# Mutational analysis of a minibinder against an Arcobacter GxxExxY protein

The target is a GxxExxY protein from Arcobacter.

Target sequence: MINTLNLIFNTSSECKDNTCKLSKKDIKQIYKPDLGIKDLKMKKSIFGSIEPTLCDCLIIHKNDKITLLEIKCGTVTNHILKEIIEQISNVYRILENQGINIHKCIFICKKFSDSMVKKRLLNKRIKHITLSHKIYNTTAIEI

Starting binder sequence: QQQQQQQELELQYRQMLRLLSSSQYAKFQKKLKKNGITDIKDKIEAFRYFYILIVLNDDDDDDDQ

This is the structural model for those sequences.
């Protein structure tokens, strides 16, 4: 599992610089599935299309369970929720293609724009996994 | 040492290529040649972009056979 993920994704020491502190207690390894834009012309020349959006983090816990995590530094609207779902779903599909099981899908945000957006979350699943959330705070977040 | 690091990257790259079907492999090698990508570190980076694209687009019917 780790050898396969190392072939597909870059490793990282943290999920997102300076925006959200995660508790490292139960984390074995972090990957950043989003490859970034180091050379947009090279990407277009190689791929011929725009790279799909991927979530911020793939986390392997010390018990070898996998969490997919998106970090939003603000308010979640209906539009942002759809983006979160797409980003996590894309990484889910990559892992599923490799026969890798996912334990949790989760995002962190500061707040929701209204109660209807939060209510929509109750019915949201990525495949068979409930999409959960945590509210950003200044202490380390356990995921 | 530099030789050991180069050998490890070449091994990693060979393992990466095994994730591709025969048609995907041919497409990837063609794109490397067209873009003049010869350095092993650049090949590894290009592979990751290519792999994510082919898995997510579903346009290639001859993936993992």

All structures and outcomes described here come from computational prediction, not from measurement.

## Variant 1

The binder mutations p.Arg48Val + p.Ile52Val are predicted to weaken binding severely. In the starting design, Arg48 on helix 3 hydrogen-bonds to target Asn10 and the backbone of Asn6 and Leu7, and rests against Ile8. Binder Ile52 meets target Leu54 and Ile94. Valine is shorter than either residue and cannot form side-chain hydrogen bonds, which may explain why no reliable complex emerges. The starting design remains the running best.

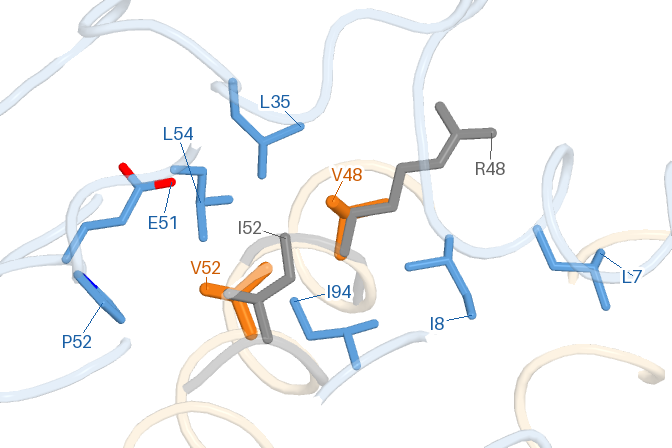
p.Arg48Val + p.Ile52Val overlaid on the earlier pose near target Leu7, Ile8, Leu54 and Ile94, with old side chains gray, new ones orange and target residues blue. In every panel, a dashed line is a polar contact in that particular model; a bond that most other predictions lack is treated as absent in the text.

## Variant 2

With p.Met16Pro + p.Ile37Lys + p.Ala46Ser + p.Arg48Leu, computed binding goes down sharply. Leucine cannot reproduce the hydrogen bonds of binder Arg48, and proline may distort helix 1, where Met16 touches target Leu7. The other mutations add polarity near target Ile46. The binder is no longer placed with confidence, and any of these changes could contribute.

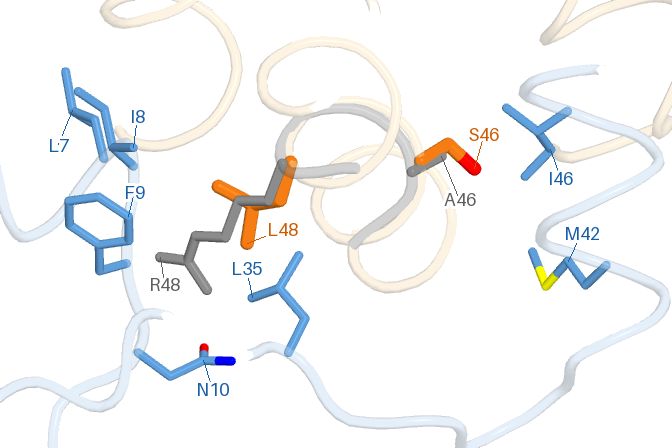
p.Arg48Leu + p.Ala46Ser overlaid on the earlier pose, with target Leu7, Asn10, Met42 and Ile46.

## Variant 3

The combination p.Lys31Asn + p.Asn35Thr + p.Leu53Met + p.Leu56Phe is predicted to be tolerated, without gain, and is not kept. On helix 2, both new residues lie against target Ile46 and Phe47, while the hydrogen bond to target Ser45 disappears. Binder position 53 shifts from target Phe47 to Ile50, Glu51 and Pro52. Binder Phe56 retains leucine's packing partners, suggesting that this site accepts a larger hydrophobic group.

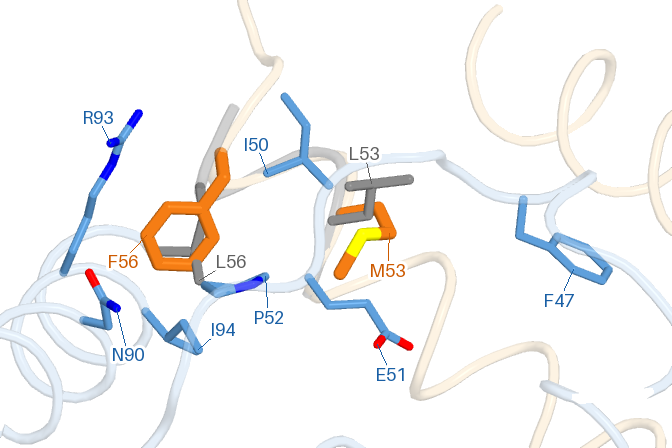
p.Leu56Phe + p.Leu53Met among target Phe47, Pro52, Arg93 and Ile94.

## Variant 4

Computed binding is essentially unchanged by p.Asn35Val + p.Tyr49Trp, so the running best stands. Binder Val35 touches target Ser45 without hydrogen-bonding to it. On helix 3, Trp49 preserves tyrosine's contacts with target Leu35, Lys43 and Phe47, though not Glu51. The salt bridge from binder Asp58 to target Arg93 also goes, so neither polar link appears essential.

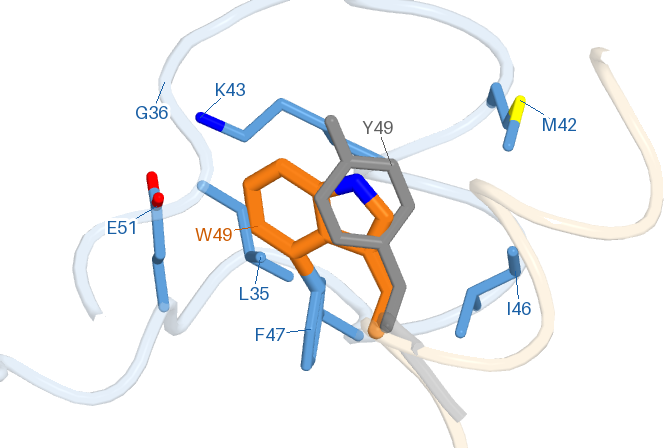
p.Tyr49Trp beside target Leu35, Lys43, Phe47 and Glu51.

## Variant 5

The pair p.Met16Val + p.Arg48Glu gives a far poorer predicted binder. Arginine donates hydrogen bonds to the target backbone at Asn6 and Leu7, whereas glutamate would offer negative charge to those carbonyl oxygens. Valine also shortens a helix 1 side chain that meets target Leu7. Either change could underlie the lack of a well-defined complex.

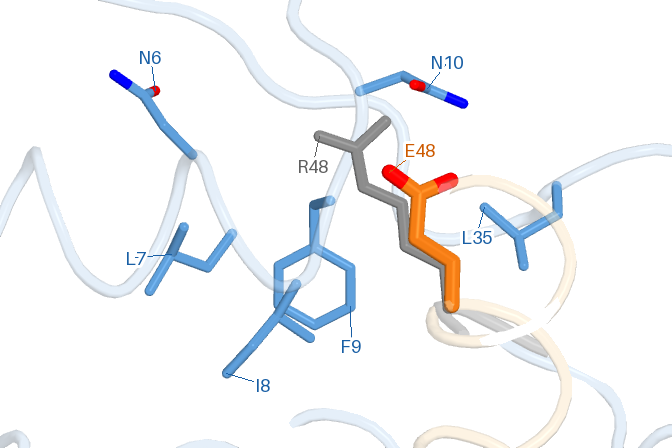
p.Arg48Glu overlaid on the earlier pose, beside target Asn6 through Asn10.

## Variant 6

Introducing p.Phe50Leu + p.Leu56Asn is predicted to destabilize the complex greatly. Binder Phe50 only grazes target Phe47, but Leu56, late in helix 3, nestles among target Pro52, Asn90, Arg93 and Ile94. Since phenylalanine is accepted at position 56, the polarity of asparagine is a plausible cause, although the accompanying mutation cannot be excluded.

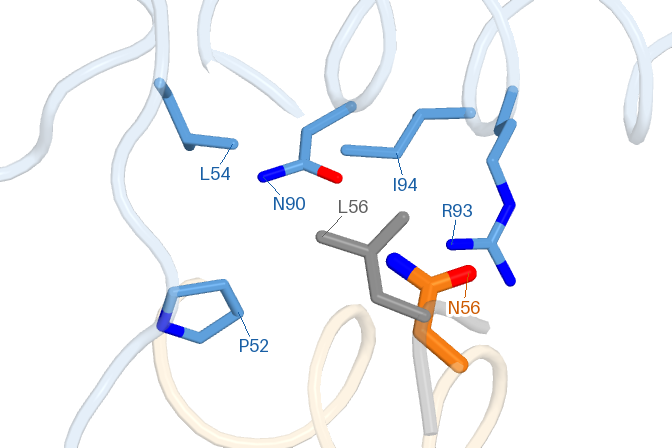
p.Leu56Asn overlaid on the earlier pose, among target Pro52, Asn90, Arg93 and Ile94.

## Variant 7

The set p.Lys31Val + p.Ala46Gly + p.Arg48Leu + p.Leu53Ile is predicted to be highly damaging. Binder position 48 again loses its hydrogen-bonding group. Glycine may loosen helix 3, while β-branched residues replace binder Lys31 and Leu53, which contact target Ile46 and Phe47 respectively. These effects cannot be separated.

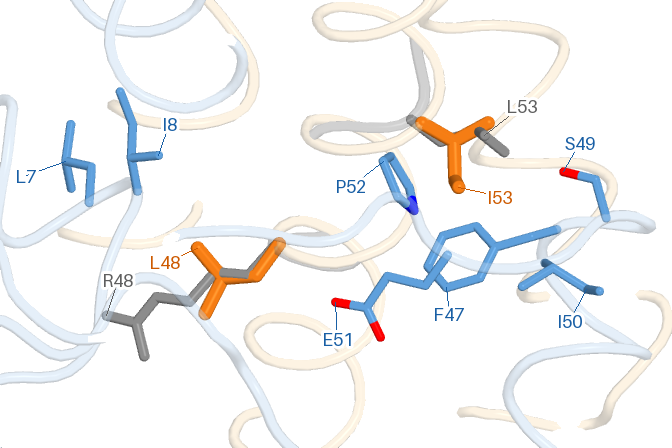
p.Arg48Leu + p.Leu53Ile overlaid on the earlier pose, with target Leu7, Ile8, Phe47 and Pro52.

## Variant 8

For p.Arg48Glu + p.Asp58Tyr, computed binding falls steeply. Tyrosine cannot maintain the salt bridge from binder loop residue Asp58 to target Arg93, but variant 4 loses that bridge without apparent cost. The charge reversal at binder position 48, shared with variant 5, is therefore the likelier cause.

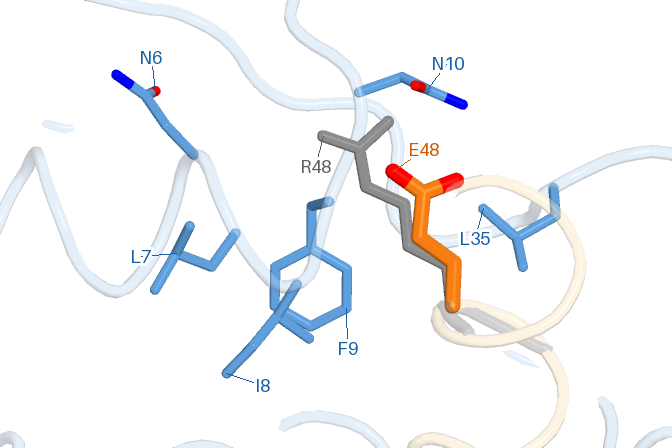
p.Arg48Glu overlaid on the earlier pose, near target Asn6, Leu7, Ile8 and Asn10.

## Variant 9

The mutations p.Asn57Tyr + p.Asp60Asn are predicted to strengthen binding, and both enter the running best. Binder Asn57 has no persistent partner, whereas Tyr57 reaches target Ile50 and Pro52 from the end of helix 3. Binder Phe50 also settles against target Ile46, while Leu56 leaves target Pro52 and the Asp58 salt bridge is lost. Added nonpolar packing is a reasonable explanation. Binder position 60 makes no lasting contact in either form, although removing its charge may matter.

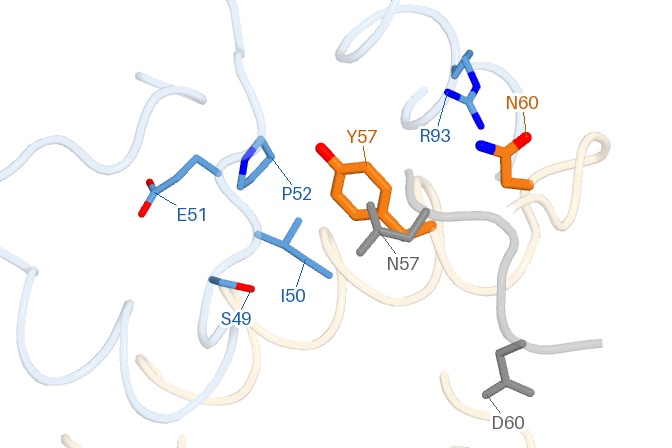
p.Asn57Tyr + p.Asp60Asn with target Ile50, Pro52 and Arg93.

## Variant 10

Against the new running best, p.Ile37Tyr + p.Arg48Gln + p.Tyr49Met + p.Tyr57His is a much poorer predicted binder. Glutamine can donate hydrogen bonds but lacks the reach and charge of Arg48. The variant also replaces the newly gained Tyr57, along with binder Ile37 and Tyr49, both now touching target Met42. No dependable model of the complex is obtained to distinguish these effects.

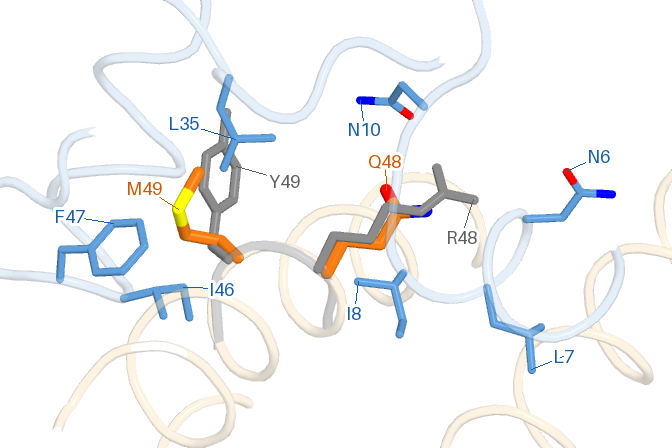
p.Arg48Gln + p.Tyr49Met overlaid on the earlier pose, with target Leu7, Asn10, Leu35 and Phe47.

## Variant 11

Together, p.Leu19Ala + p.Ala46Leu are predicted to weaken binding drastically. Leu19 on helix 1 covers target Leu7, and alanine probably falls short of it. Conversely, binder Ala46 already sits against target Ile46, where leucine may be too bulky. Lost packing, crowding or both could be responsible.

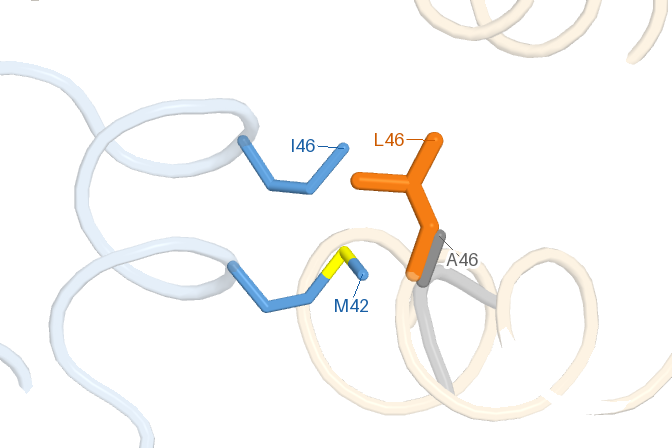
p.Ala46Leu overlaid on the earlier pose, beside target Met42 and Ile46.

## Variant 12

The combination p.Tyr49Asp + p.Phe50Met + p.Ile52Val + p.Val55Glu is predicted to destabilize the complex severely. These helix 3 positions face a largely hydrophobic target surface that includes Leu35, Ile46, Phe47, Leu54 and Ile94. Burying carboxylates there would require a costly loss of water, and shortening binder Ile52 may loosen the fit further.

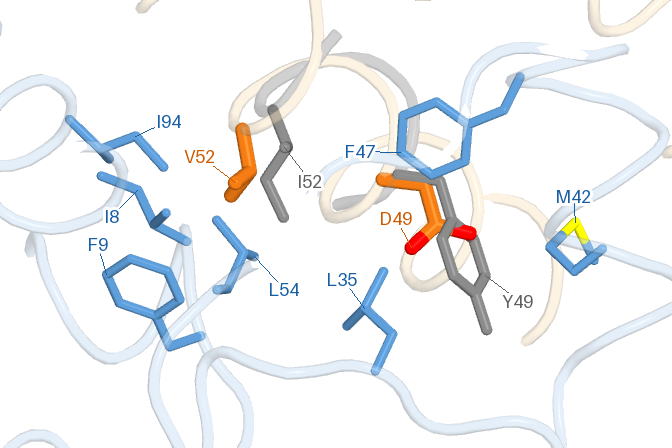
p.Ile52Val + p.Tyr49Asp overlaid on the earlier pose, with target Leu35, Phe47, Leu54 and Ile94.

## Variant 13

Computed binding drops far below the running best with p.Ile37Val + p.Arg48Phe + p.Tyr49Trp + p.Leu56Met. Binder Trp49 is tolerated in variant 4, and positions 37 and 56 stay hydrophobic. Suspicion thus falls mainly on Phe48, whose ring supplies bulk but none of arginine's hydrogen bonds to target Asn6, Leu7 and Asn10.

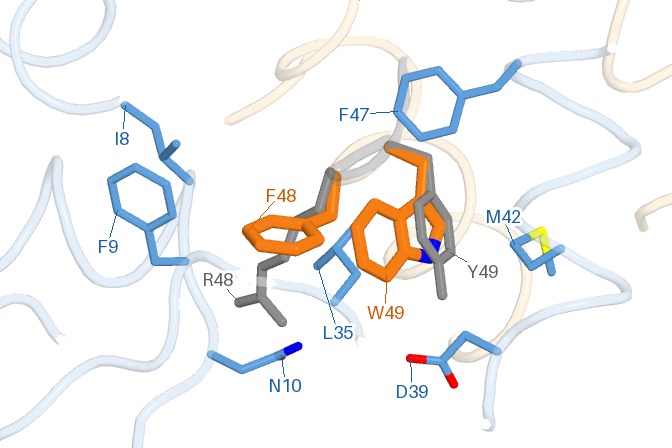
p.Tyr49Trp + p.Arg48Phe overlaid on the earlier pose, with target Ile8, Asn10, Leu35 and Phe47.

## Variant 14

The pair p.Asp42Ala + p.Leu53Lys is predicted to be neutral and is not carried forward. Binder position 42 only brushes target Met42, before and after. Lys53 keeps leucine's contact with target Phe47, presumably through its aliphatic stem, and adds packing and a backbone hydrogen bond at target Ile46. Binder Glu45 also ceases to lie near the like-charged target Asp39. Packing lost from helix 2 may offset these gains.

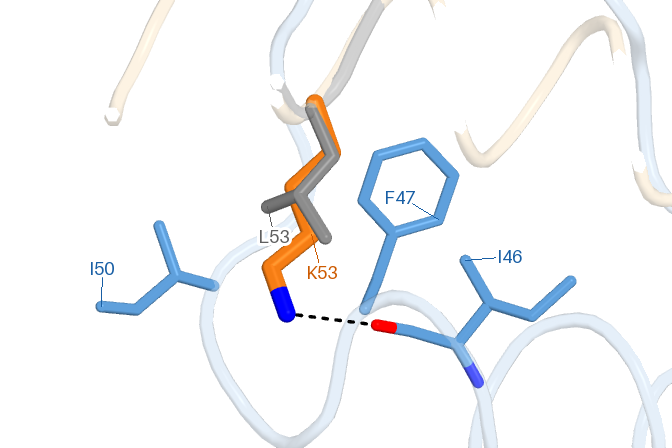
p.Leu53Lys beside target Ile46, Phe47 and Ile50.

## Variant 15

The pair p.Tyr49Ala + p.Leu53Lys is predicted to be advantageous and becomes the running best. Binder Tyr49 contacts target Leu35, Met42, Lys43, Ile46 and Phe47, whereas Ala49 meets only target Ile37 and Phe47. Binder Lys53 lies along target Ile46 and Phe47, and binder Lys31 gains packing with target Met42 and hydrogen bonds to Ser45.

Because Lys53 brings no net gain in variant 14, alanine is the likelier source of improvement, at least alongside that lysine. Large rings can fit at position 49, but a small residue may let the neighbouring helices seat better.

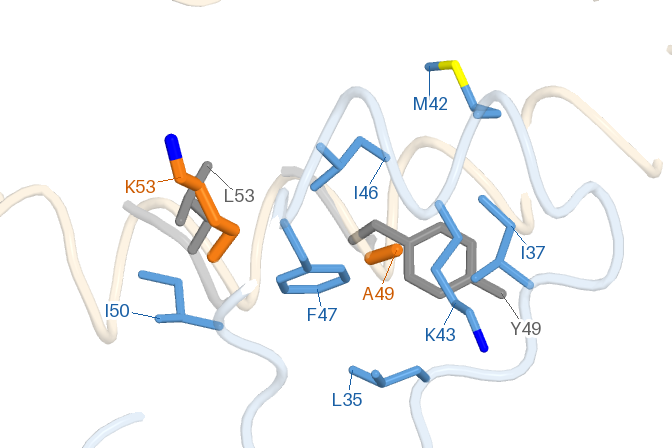
p.Tyr49Ala + p.Leu53Lys among target Ile37, Met42, Ile46 and Phe47.

## Variant 16

With p.Leu32Pro + p.Ala46His + p.Ala49Tyr + p.Tyr51Glu, the design is a far poorer predicted binder. Binder Leu32 and Ala46 both touch target Met42; proline may break helix 2, and histidine may crowd the contact. Position 49 regains its bulk, while glutamate replaces a tyrosine that rests on target Ile8 and hydrogen-bonds to Asn97 and Gln98. No single mutation can be blamed.

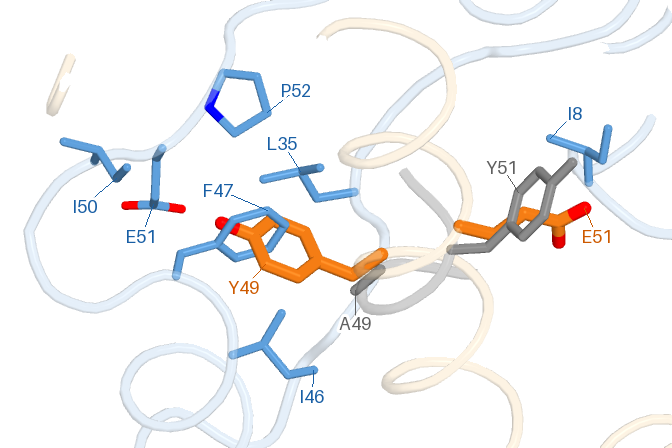
p.Ala49Tyr + p.Tyr51Glu overlaid on the earlier pose, with target Ile8, Leu35, Ile46 and Phe47.

## Variant 17

The mutations p.Leu9Asp + p.Ser21Thr leave computed binding about level and are not retained. These binder positions, in helix 1 and a loop respectively, form no stable target contact before or after mutation, which probably explains why even a new charge is accepted.

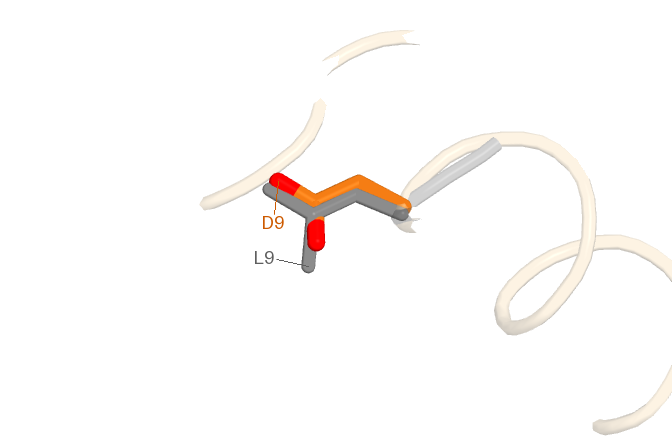
p.Leu9Asp, with no target residue close enough to be drawn.

## Variant 18

With p.Tyr13Gln + p.Met16Ala + p.Asn35Phe + p.Val55Ala, computed binding goes up, and all four mutations join the running best. Binder Phe35 gives up asparagine's hydrogen bond to target Ser45 but spreads across Lys41, Met42 and Ser45. Binder Ala55 keeps valine's contacts with target Ile94 and Asn97 and adds a backbone hydrogen bond to the latter. On helix 1, Ala16 still touches target Leu7, and position 13 remains without a partner.

Elsewhere, binder Glu45 gains a hydrogen bond to target Asn10, and binder Arg48 gains one to the backbone of target Phe9. Broader aromatic packing and closer seating of helix 3 may both help, but neither is tested alone.

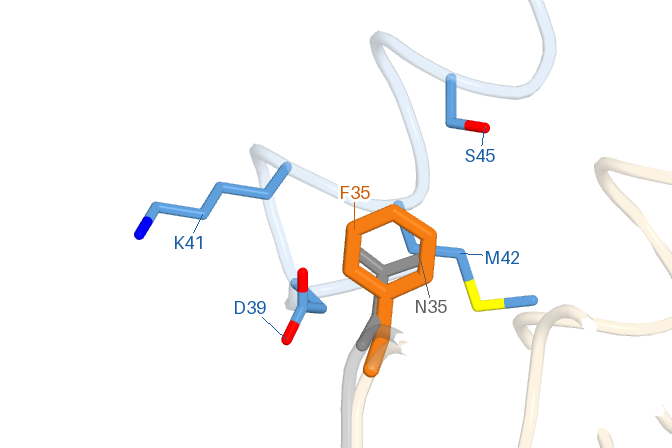
p.Asn35Phe beside target Asp39, Lys41, Met42 and Ser45.

## Variant 19

The set p.Leu32Tyr + p.Glu45Leu + p.Ala49Leu + p.Phe50Tyr is predicted to be severely damaging. Leucine cannot replace the hydrogen bond from binder Glu45 to target Asn10. The other mutations enlarge side chains already touching target Met42, Ile37, Phe47 and Ile46, so crowding may also explain why no convincing complex is found.

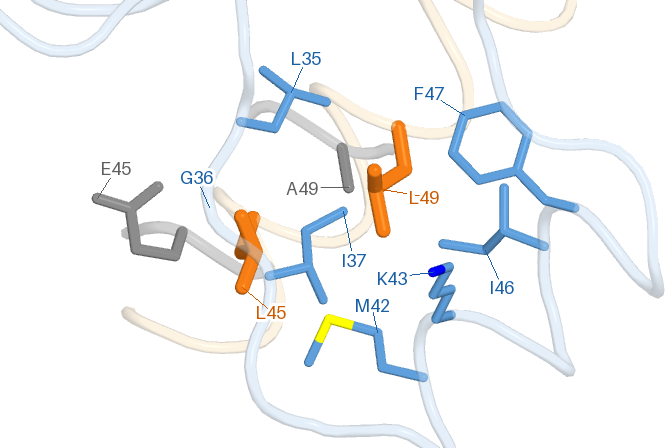
p.Ala49Leu + p.Glu45Leu overlaid on the earlier pose, with target Gly36, Ile37, Met42 and Phe47.

## The resulting design

Variant 18 is the best overall and a far better predicted binder than the starting design, with a confidently modelled interface. It combines the mutations of variants 9, 15 and 18.

Final binder sequence: QQQQQQQELELQQRQALRLLSSSQYAKFQKKLKKFGITDIKDKIEAFRAFYIKIALYDDNDDDDQ

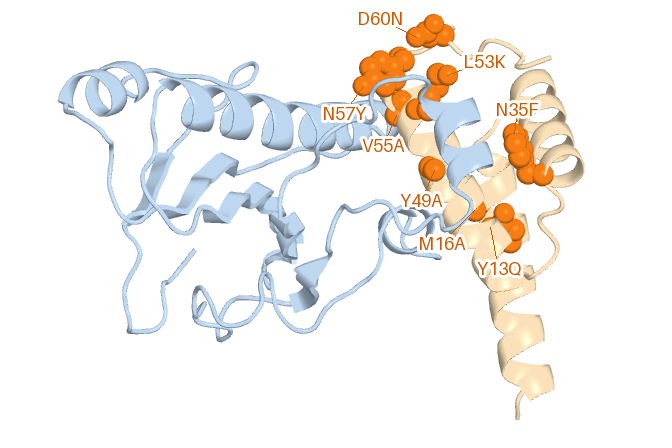
The whole final complex, with the target pale blue, the binder pale orange and side chains that differ from the start shown as orange spheres.

## What the target asks of a binder

The predictions favor an interface built on binder helix 3, with Arg48 hydrogen-bonding along target Asn6 to Asn10. Every variant that replaces this arginine is a far poorer predicted binder, although none changes it alone. Hydrophobic residues suit binder positions 52 and 56 against target Ile94, while Tyr51 links target Ile8 and Gln98. Binder Phe50 and a long side chain at 53 cover target Ile46 and Phe47. Tyr57 accompanies a predicted gain, though its contacts do not persist in the final model.

Alanine is favored at the close approaches of binder positions 46, 49 and 55. Around this core, binder Glu45 hydrogen-bonds to target Asn10, and Leu19 on helix 1 covers target Leu7. Helix 2 surrounds target Met42 with Phe28, Lys31, Leu32 and Phe35.

With the caution that all mutations come in groups, the predictions argue against replacing binder Arg48, placing proline in the contacting helices, enlarging position 46, or introducing acidic or short polar side chains at positions 49, 51, 55 and 56.